User: The target is the bacillithiol transferase BstA, from the Bacteroidota/Chlorobiota group.

Target sequence: MDNLEEKKYPIGKFQHPEKISDEEIVDHIKILKNFPKKLKHLVENLTDEQLDTPYRKGGWKIRQLIHHLADSHMNSFIRFKLALTEENPSIKTFDEKQWAELQDSFSMDIDSSLKILDGLHKRWVYELKCLTNKEFDHTFYHPEKKINISLKENLALYSWHCNHHLAHIKNLIKEKNWK

Starting binder: SIFAGFSPEELALYEQVKGFTDDQRAAKAEAMAKAIMAKRGLSTDEDNYDEYDKIFDKLRNTMDDFEDAIRRAQ

Folding the sequences together gives this model.
């Protein structure tokens, strides 16, 4: 039976929260803090053949997913800094499908992106732990979605994004019965 | 006093990791999670990644709670 939607959204689609409590903010920050080591543990021993396996029919290879995580999280960190230093800036979106087809995403060893995530998440979490509630209410404008997104909403989104892509890789490993 | 609400096991962990860098705490959490998995007879390189991550997260979050408690006391 075709369950492509379940493979595409293994933990469900992101649900935009109306309110985010202080405790939820702390929990999201912990998810971001723990993510790079959990990803490294999950993928560091995969072979090139395993890395070049799509996580679902019509989906990216695991290799592309890992480079996408670095690309997407770099963009999100920049958006945080823009929203903290400018008044509701319009962010530059990126075409993640086109980025995933570039040679570094399609072919390169994953080690560089694991190192990017390690350093990036350390700086990101440091900054997040320094923010006040007022600063978490700062926004940026997303020109494709045509909405303002607060930093607390973007934090919740990237907490989900970490778990979303971890689930993609874990589910493929389980499906293929890799060791 | 600043560690009110921590169990004896959590305080013992604090004594093991106080003065560690964040990388050293992460390495300690990884080693402890692997040891706990081994005691349960579970391999970390099979379909047990969810259990490993659960143990790793608990250890890392406990260490993070120490940092937060120290910061609030300053």
């Amino acid at each position: 039976m075709d369950n492509l939607e379940e493979k595409k959204y293994p933990i469900g689609k992101f649900q935009h929260p109306e309110k985010i409590s202080d405790e939820e903010i702390v929990d999201h920050i912990k998810i971001l803090k723990n993510f790079p080591k959990k990803l490294k543990h999950l993928v560091e021993n995969l072979t090139d053949e395993q890395l070049d396996t799509p996580y679902r029919k019509g989906g990216w290879k695991i290799r592309q997913l890992i480079h996408h995580l670095a690309d997407s999280h770099m963009n999100s960190f920049i958006r945080f800094k823009l929203a903290l230093t400018e008044e509701n800036p319009s962010i530059k979106t990126f075409d993640e499908k086109q980025w995933a087809e570039l040679q570094d995403s399609f072919s390169m060893d994953i080690d560089s992106s694991l190192k990017i995530l390690d350093g990036l998440h350390k700086r990101w979490v440091y900054e997040l732990k320094c923010l006040t509630n007022k600063e978490f209410d700062h926004t940026f404008y997303h020109p494709e979605k045509k909405i303002n997104i607060s930093l607390k909403e973007n934090l919740a989104l990237y907490s989900w994004h970490c778990n979303h892509h971890l689930a993609h890789i874990k589910n493929l490993i389980k499906e293929k019965n890799w060791k | 006093s600043i560690f009110a609400g921590f169990s004896p096991e959590e305080l013992a962990l604090y004594e093991q990791v106080k003065g560690f860098t964040d990388d050293q705490r992460a390495a300690k959490a990884e080693a402890m999670a692997k040891a706990i998995m081994a005691k349960r007879g579970l391999s970390t390189d099979e379909d047990n990644y969810d259990e490993y991550d659960k143990i790793f997260d608990k250890l890392r979050n406990t260490m993070d709670d120490f940092e937060d408690a120290i910061r609030r006391a300053q």

Model: All structures and binding effects here are a model's predictions, presumably reasonable but not measured.

User: Binder N61 rests against target K30 and hydrogen-bonds to N34. What does N61S do?

Model: It gives a much poorer predicted binder, which cannot be placed reliably on the target. Serine is probably too short to keep both contacts.

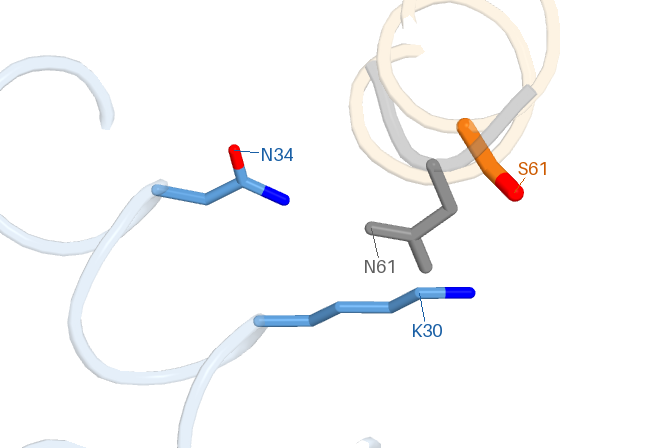
N61S beside target K30 and N34, with the old side chain gray, the new one orange and target residues blue. These views use one predicted model apiece and draw its polar contacts as dashes; the description keeps to bonds found in a majority of the models.

User: Binder D22 forms a salt bridge with target K33. What about D22K?

Model: This is also a much poorer predicted binder, with an uncertain pose. Reversing the charge likely turns attraction to K33 into repulsion.

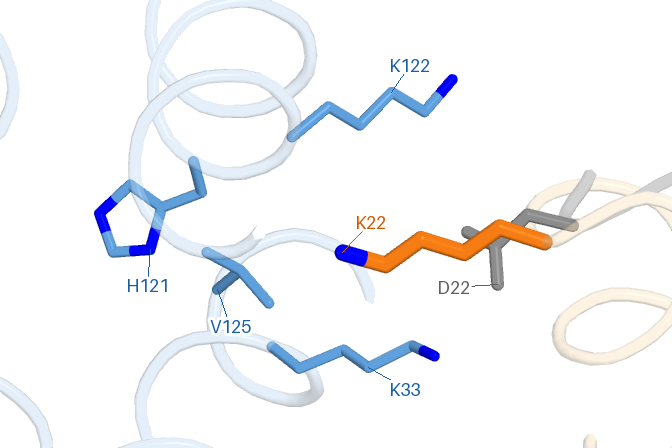
D22K overlaid on the earlier pose, with target K33, H121, K122 and V125.

User: Binder D57 hydrogen-bonds to target N34, and both touches and pairs with K38. And D57G?

Model: The variant is a far poorer predicted binder, with no dependable pose. Glycine removes the side chain making those contacts and may also loosen the third helix.

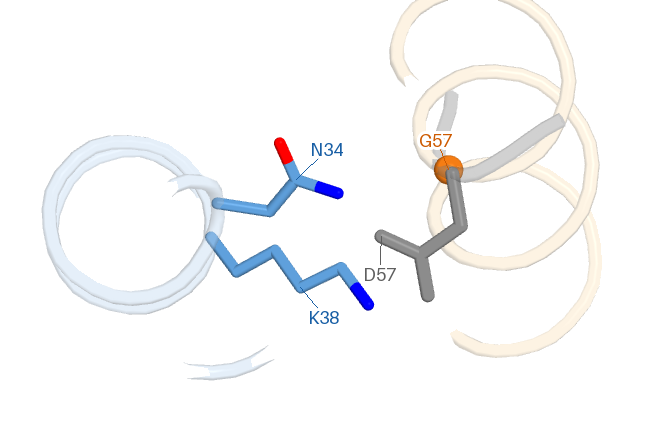
D57G with target N34 and K38.

User: E46, in a binder loop, has no consistent target contact. How does E46A fare?

Model: It is a better predicted binder and becomes the current lead. A46 sits against target I173, whose hydrocarbon side chain probably suits a methyl group better than a carboxylate. Elsewhere, binder D68 gains a salt bridge with target K129.

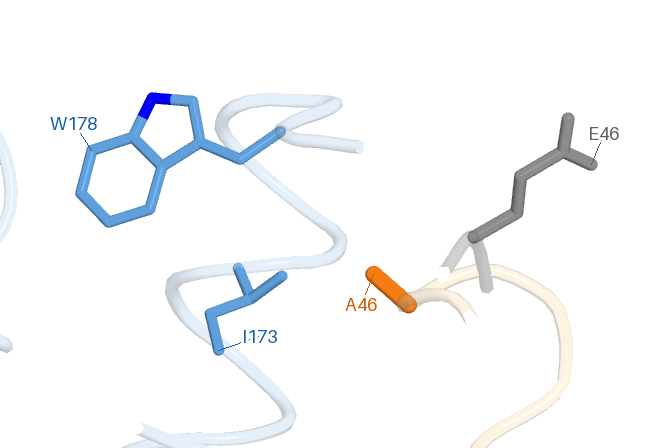
E46A with target I173 and W178.

User: Binder D65 pairs with target K30. What happens with D65F?

Model: The result is a poorer predicted binder than the current lead. The ring finds no lasting contact, so the salt bridge seems to be lost with nothing in return.

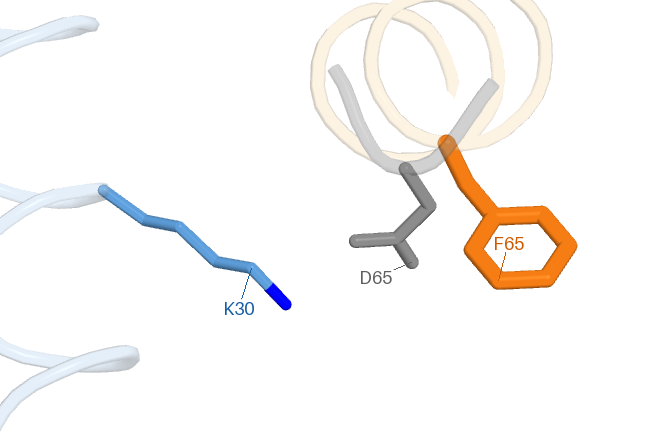
D65F with target K30.

User: D57I replaces the aspartate that bonds to target N34 and K38. What follows?

Model: A much poorer predicted binder, whose placement is unclear. Isoleucine offers bulk but no hydrogen bond or charge, and its branched shape is less likely to be the issue than that missing chemistry, given the result with glycine.

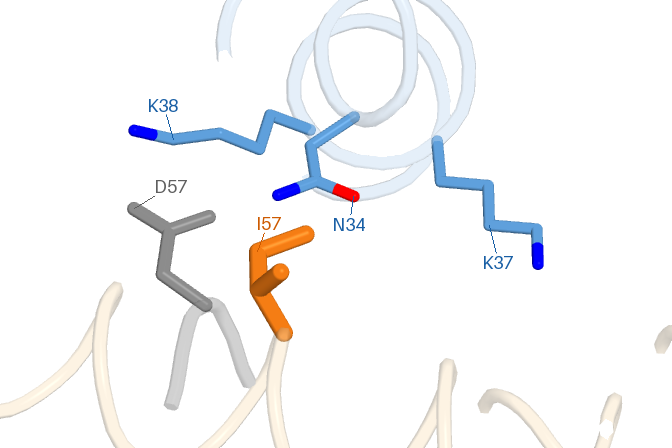
D57I with target N34, K37 and K38.

User: Binder F56, on the third helix, lies against target N34, K37 and K38. What about F56I?

Model: That makes a far poorer predicted binder. I56 keeps no regular contact, and binder D57 stops packing against target K38. Isoleucine probably cannot cover the lysines' hydrocarbon stems as the ring does.

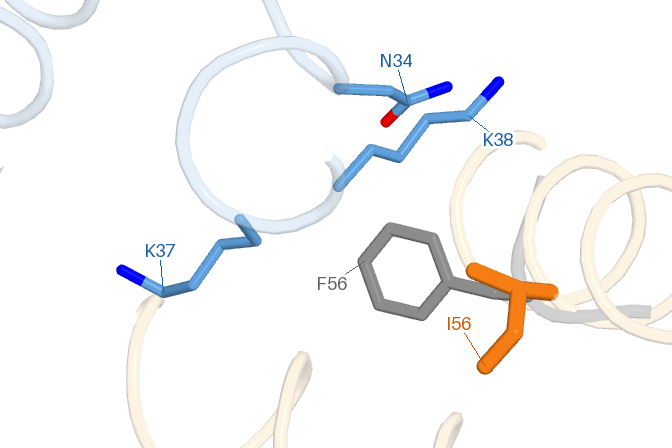
F56I with target N34, K37 and K38.

User: Binder R60 sits near the like charge of target K33. How does R60Y compare?

Model: It is a better predicted binder, and joins E46A in the current lead. Y60 packs against target K33 and N34. The gain plausibly comes from replacing a repulsive charge with a ring that can lie along the lysine.

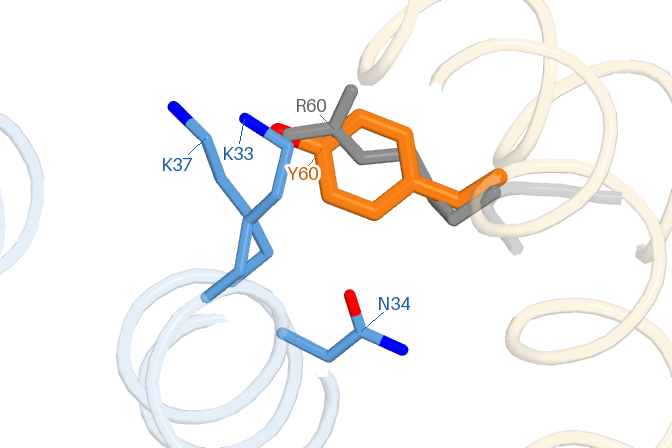
R60Y with target K33, N34 and K37.

User: Binder D64 touches target K33 and forms salt bridges with it and K129. And D64W?

Model: It is about as good a predicted binder, so the current lead keeps D64. Tryptophan spreads across target I29, K30, K33 and K129, and that packing may just offset the lost salt bridges.

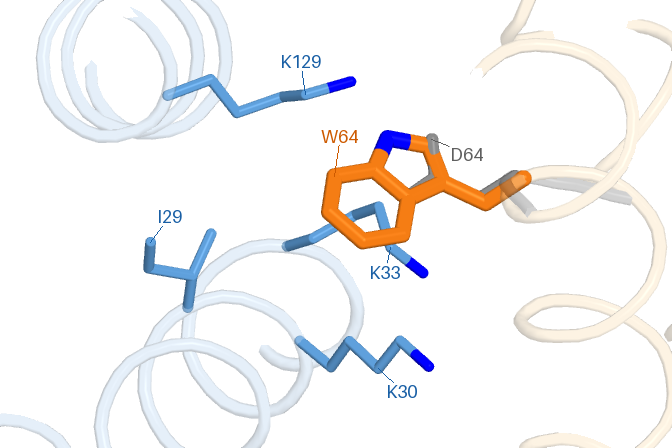
D64W with target I29, K30, K33 and K129.

User: Binder F56 now rests on target K37 and K38. What does F56L do?

Model: Leucine gives a poorer predicted binder. It holds no consistent contact, and the neighboring binder D57 loses its hydrogen bond to target N34. Being hydrophobic is apparently not enough here.

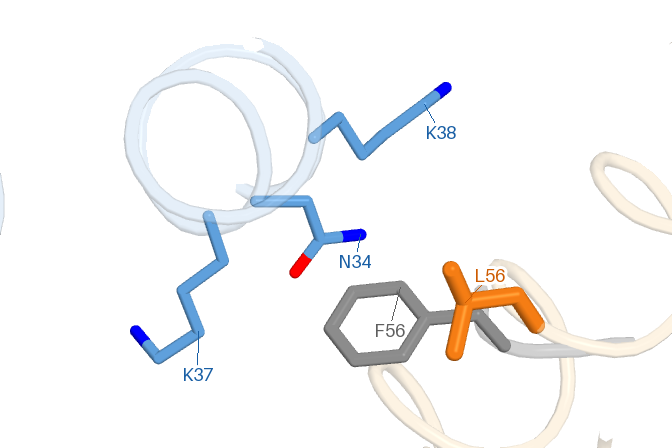
F56L with target N34, K37 and K38.

User: Binder Y49, early in the third helix, contacts target L42 and K170. What about Y49L?

Model: This variant is a better predicted binder and takes over as the current lead. L49 keeps both contacts and adds target I173 and K174, while binder D50 gains a salt bridge to K174. The smaller side chain probably fits this partly hydrophobic patch more snugly.

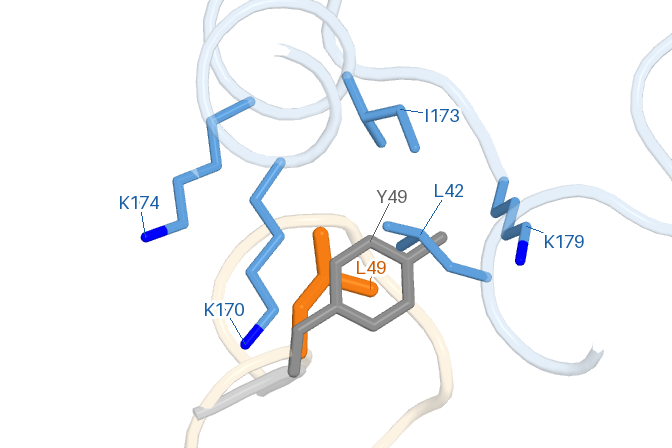
Y49L with target L42, K170, I173, K174 and K179.

User: Binder E30, on the second helix, is near the like charge of target E44. And E30M?

Model: It is a comparable predicted binder and is not carried forward. Methionine removes the charge and touches target K37, but neither change seems to matter much.

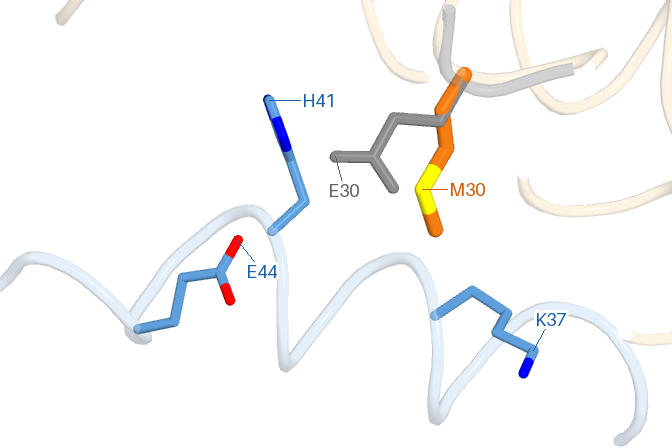
E30M with target K37, H41 and E44.

User: Binder Y60 lies against target K33 and N34. What happens with Y60R?

Model: Restoring arginine makes a much poorer predicted binder. It still touches target N34 but brings positive charge back beside K33, and binder D23 loses a salt bridge to target K37. This supports the idea that a neutral ring suits the spot.

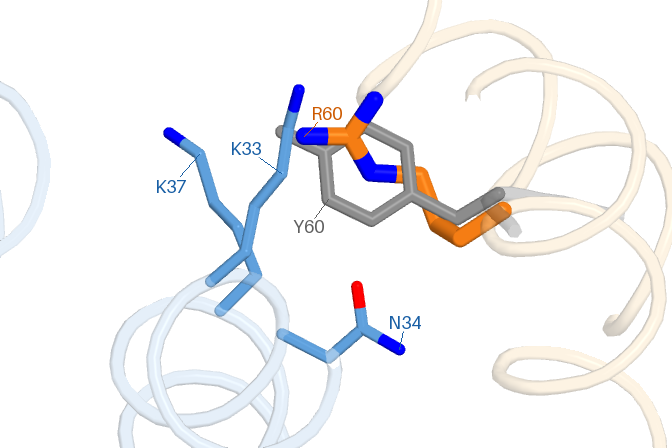
Y60R with target K33, N34 and K37.

User: Binder A26, on the second helix, touches target K37. How does A26K fare?

Model: It is a poorer predicted binder. K26 pairs with target D118 but also approaches K122, and binder D22 and D64 lose their salt bridges to target K33, as does D23 to K37. Despite some new contacts, a long positive side chain appears to disturb this network.

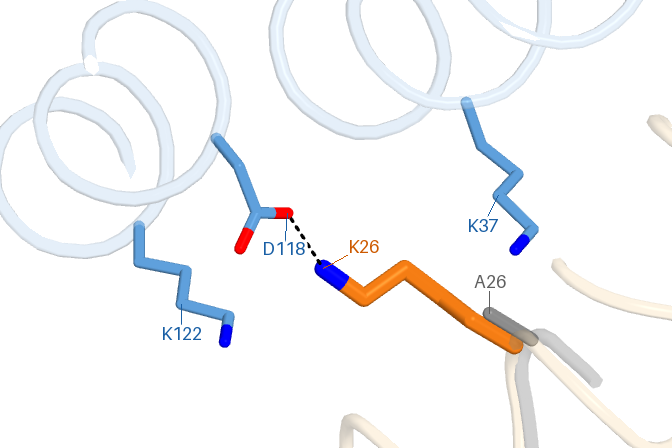
A26K with target K37, D118 and K122.

User: Binder D45, in the loop, only grazes target K179. What about D45Y?

Model: As a predicted binder it is essentially level with the current lead, which keeps D45. Tyrosine hydrogen-bonds to the backbone of target L42 and packs against L42, I173, W178 and K179. Binder A46 loses its contact with I173, however, which may cancel the benefit.

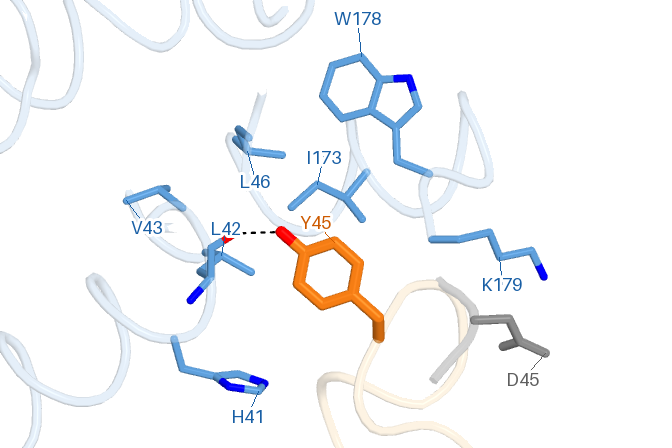
D45Y with the old binder overlaid on the new pose, showing target H41, L42, I173, W178 and K179.

User: Binder D57 still bonds to target N34 and K38. And D57L?

Model: The outcome is a far poorer predicted binder. Leucine touches both residues but makes neither polar bond, and the binder shifts position. Together with glycine and isoleucine, this suggests that the carboxylate is what counts.

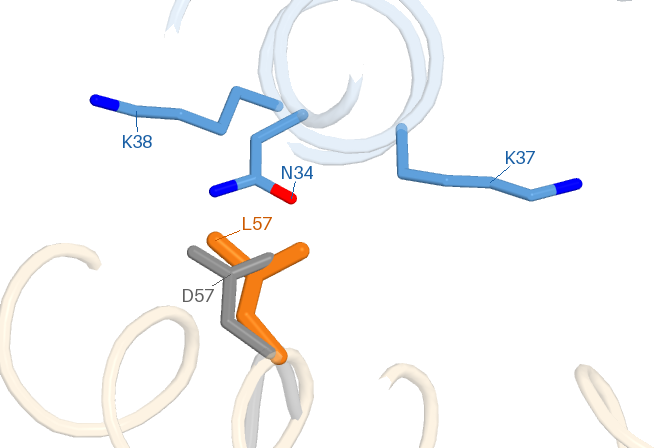
D57L with the old binder overlaid on the new pose, showing target N34, K37 and K38.

User: F56A replaces the ring lying on target K37 and K38. How does it compare?

Model: It is a much poorer predicted binder. Alanine scarcely reaches K37, and binder A46 and L49 lose contacts with target I173 and L42, respectively. The ring may help seat the whole helix.

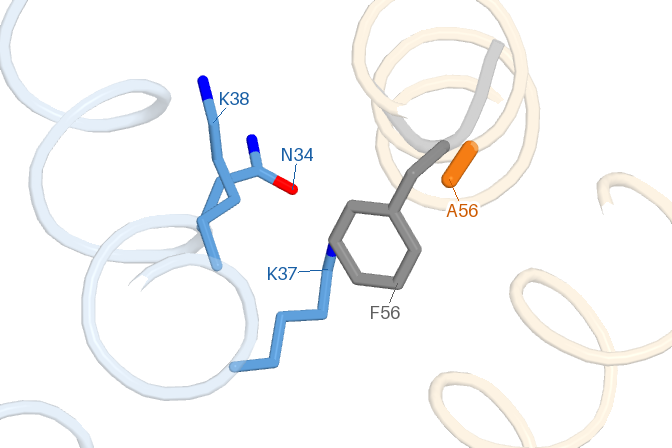
F56A with target N34, K37 and K38.

User: Binder D50 forms salt bridges with target K170 and K174. What does D50A do?

Model: It yields a poorer predicted binder. Alanine makes no stable contact, so losing both charge pairs is the likely cause.

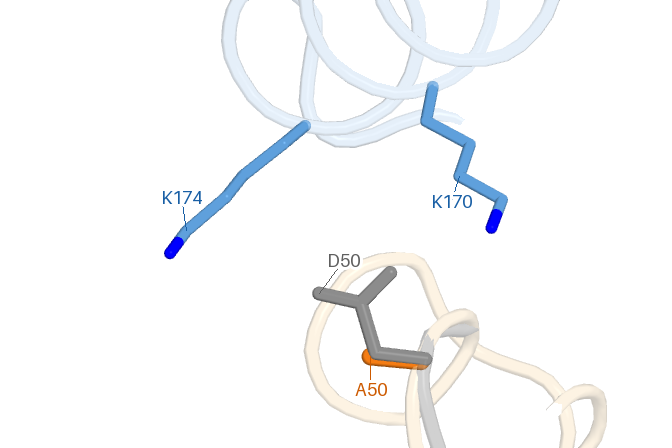
D50A with target K170 and K174.

User: Which design is best overall?

Model: The one carrying E46A, Y49L and R60Y. It is a far better predicted binder than the start, and its interface is modelled with confidence.

Final binder: SIFAGFSPEELALYEQVKGFTDDQRAAKAEAMAKAIMAKRGLSTDADNLDEYDKIFDKLYNTMDDFEDAIRRAQ

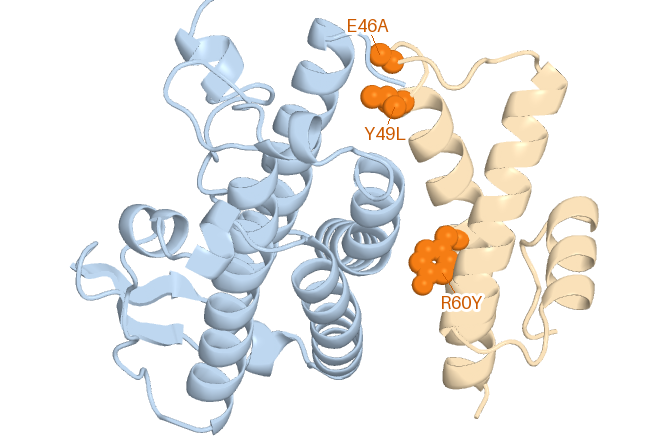
The final complex, with the target pale blue, the binder pale orange and the substituted side chains as orange spheres.

User: What does this target want from a binder?

Model: The site is rich in lysines, and the predictions favor acids to meet their charged tips and nonpolar groups to cover their stems.

The binder's third helix carries most of the interface. At its center, the predictions favor F56 against target K37 and K38, D57 bonding to N34 and K38, Y60 against K33 and N34, and N61 reaching K30 and N34. Around these, binder D22, D50 and D65 are best left acidic, facing target K33, K170 with K174, and K30, respectively. Near target L42 and I173, the predictions favor compact nonpolar residues, namely the binder's A46 and L49.

They disfavor positive charge at binder positions 22, 26 and 60, smaller aliphatic residues at 56, loss of the acid at 57 and serine at 61. Positions 30, 45 and 64 tolerate the larger side chains tried, but those extra contacts bring no clear predicted gain.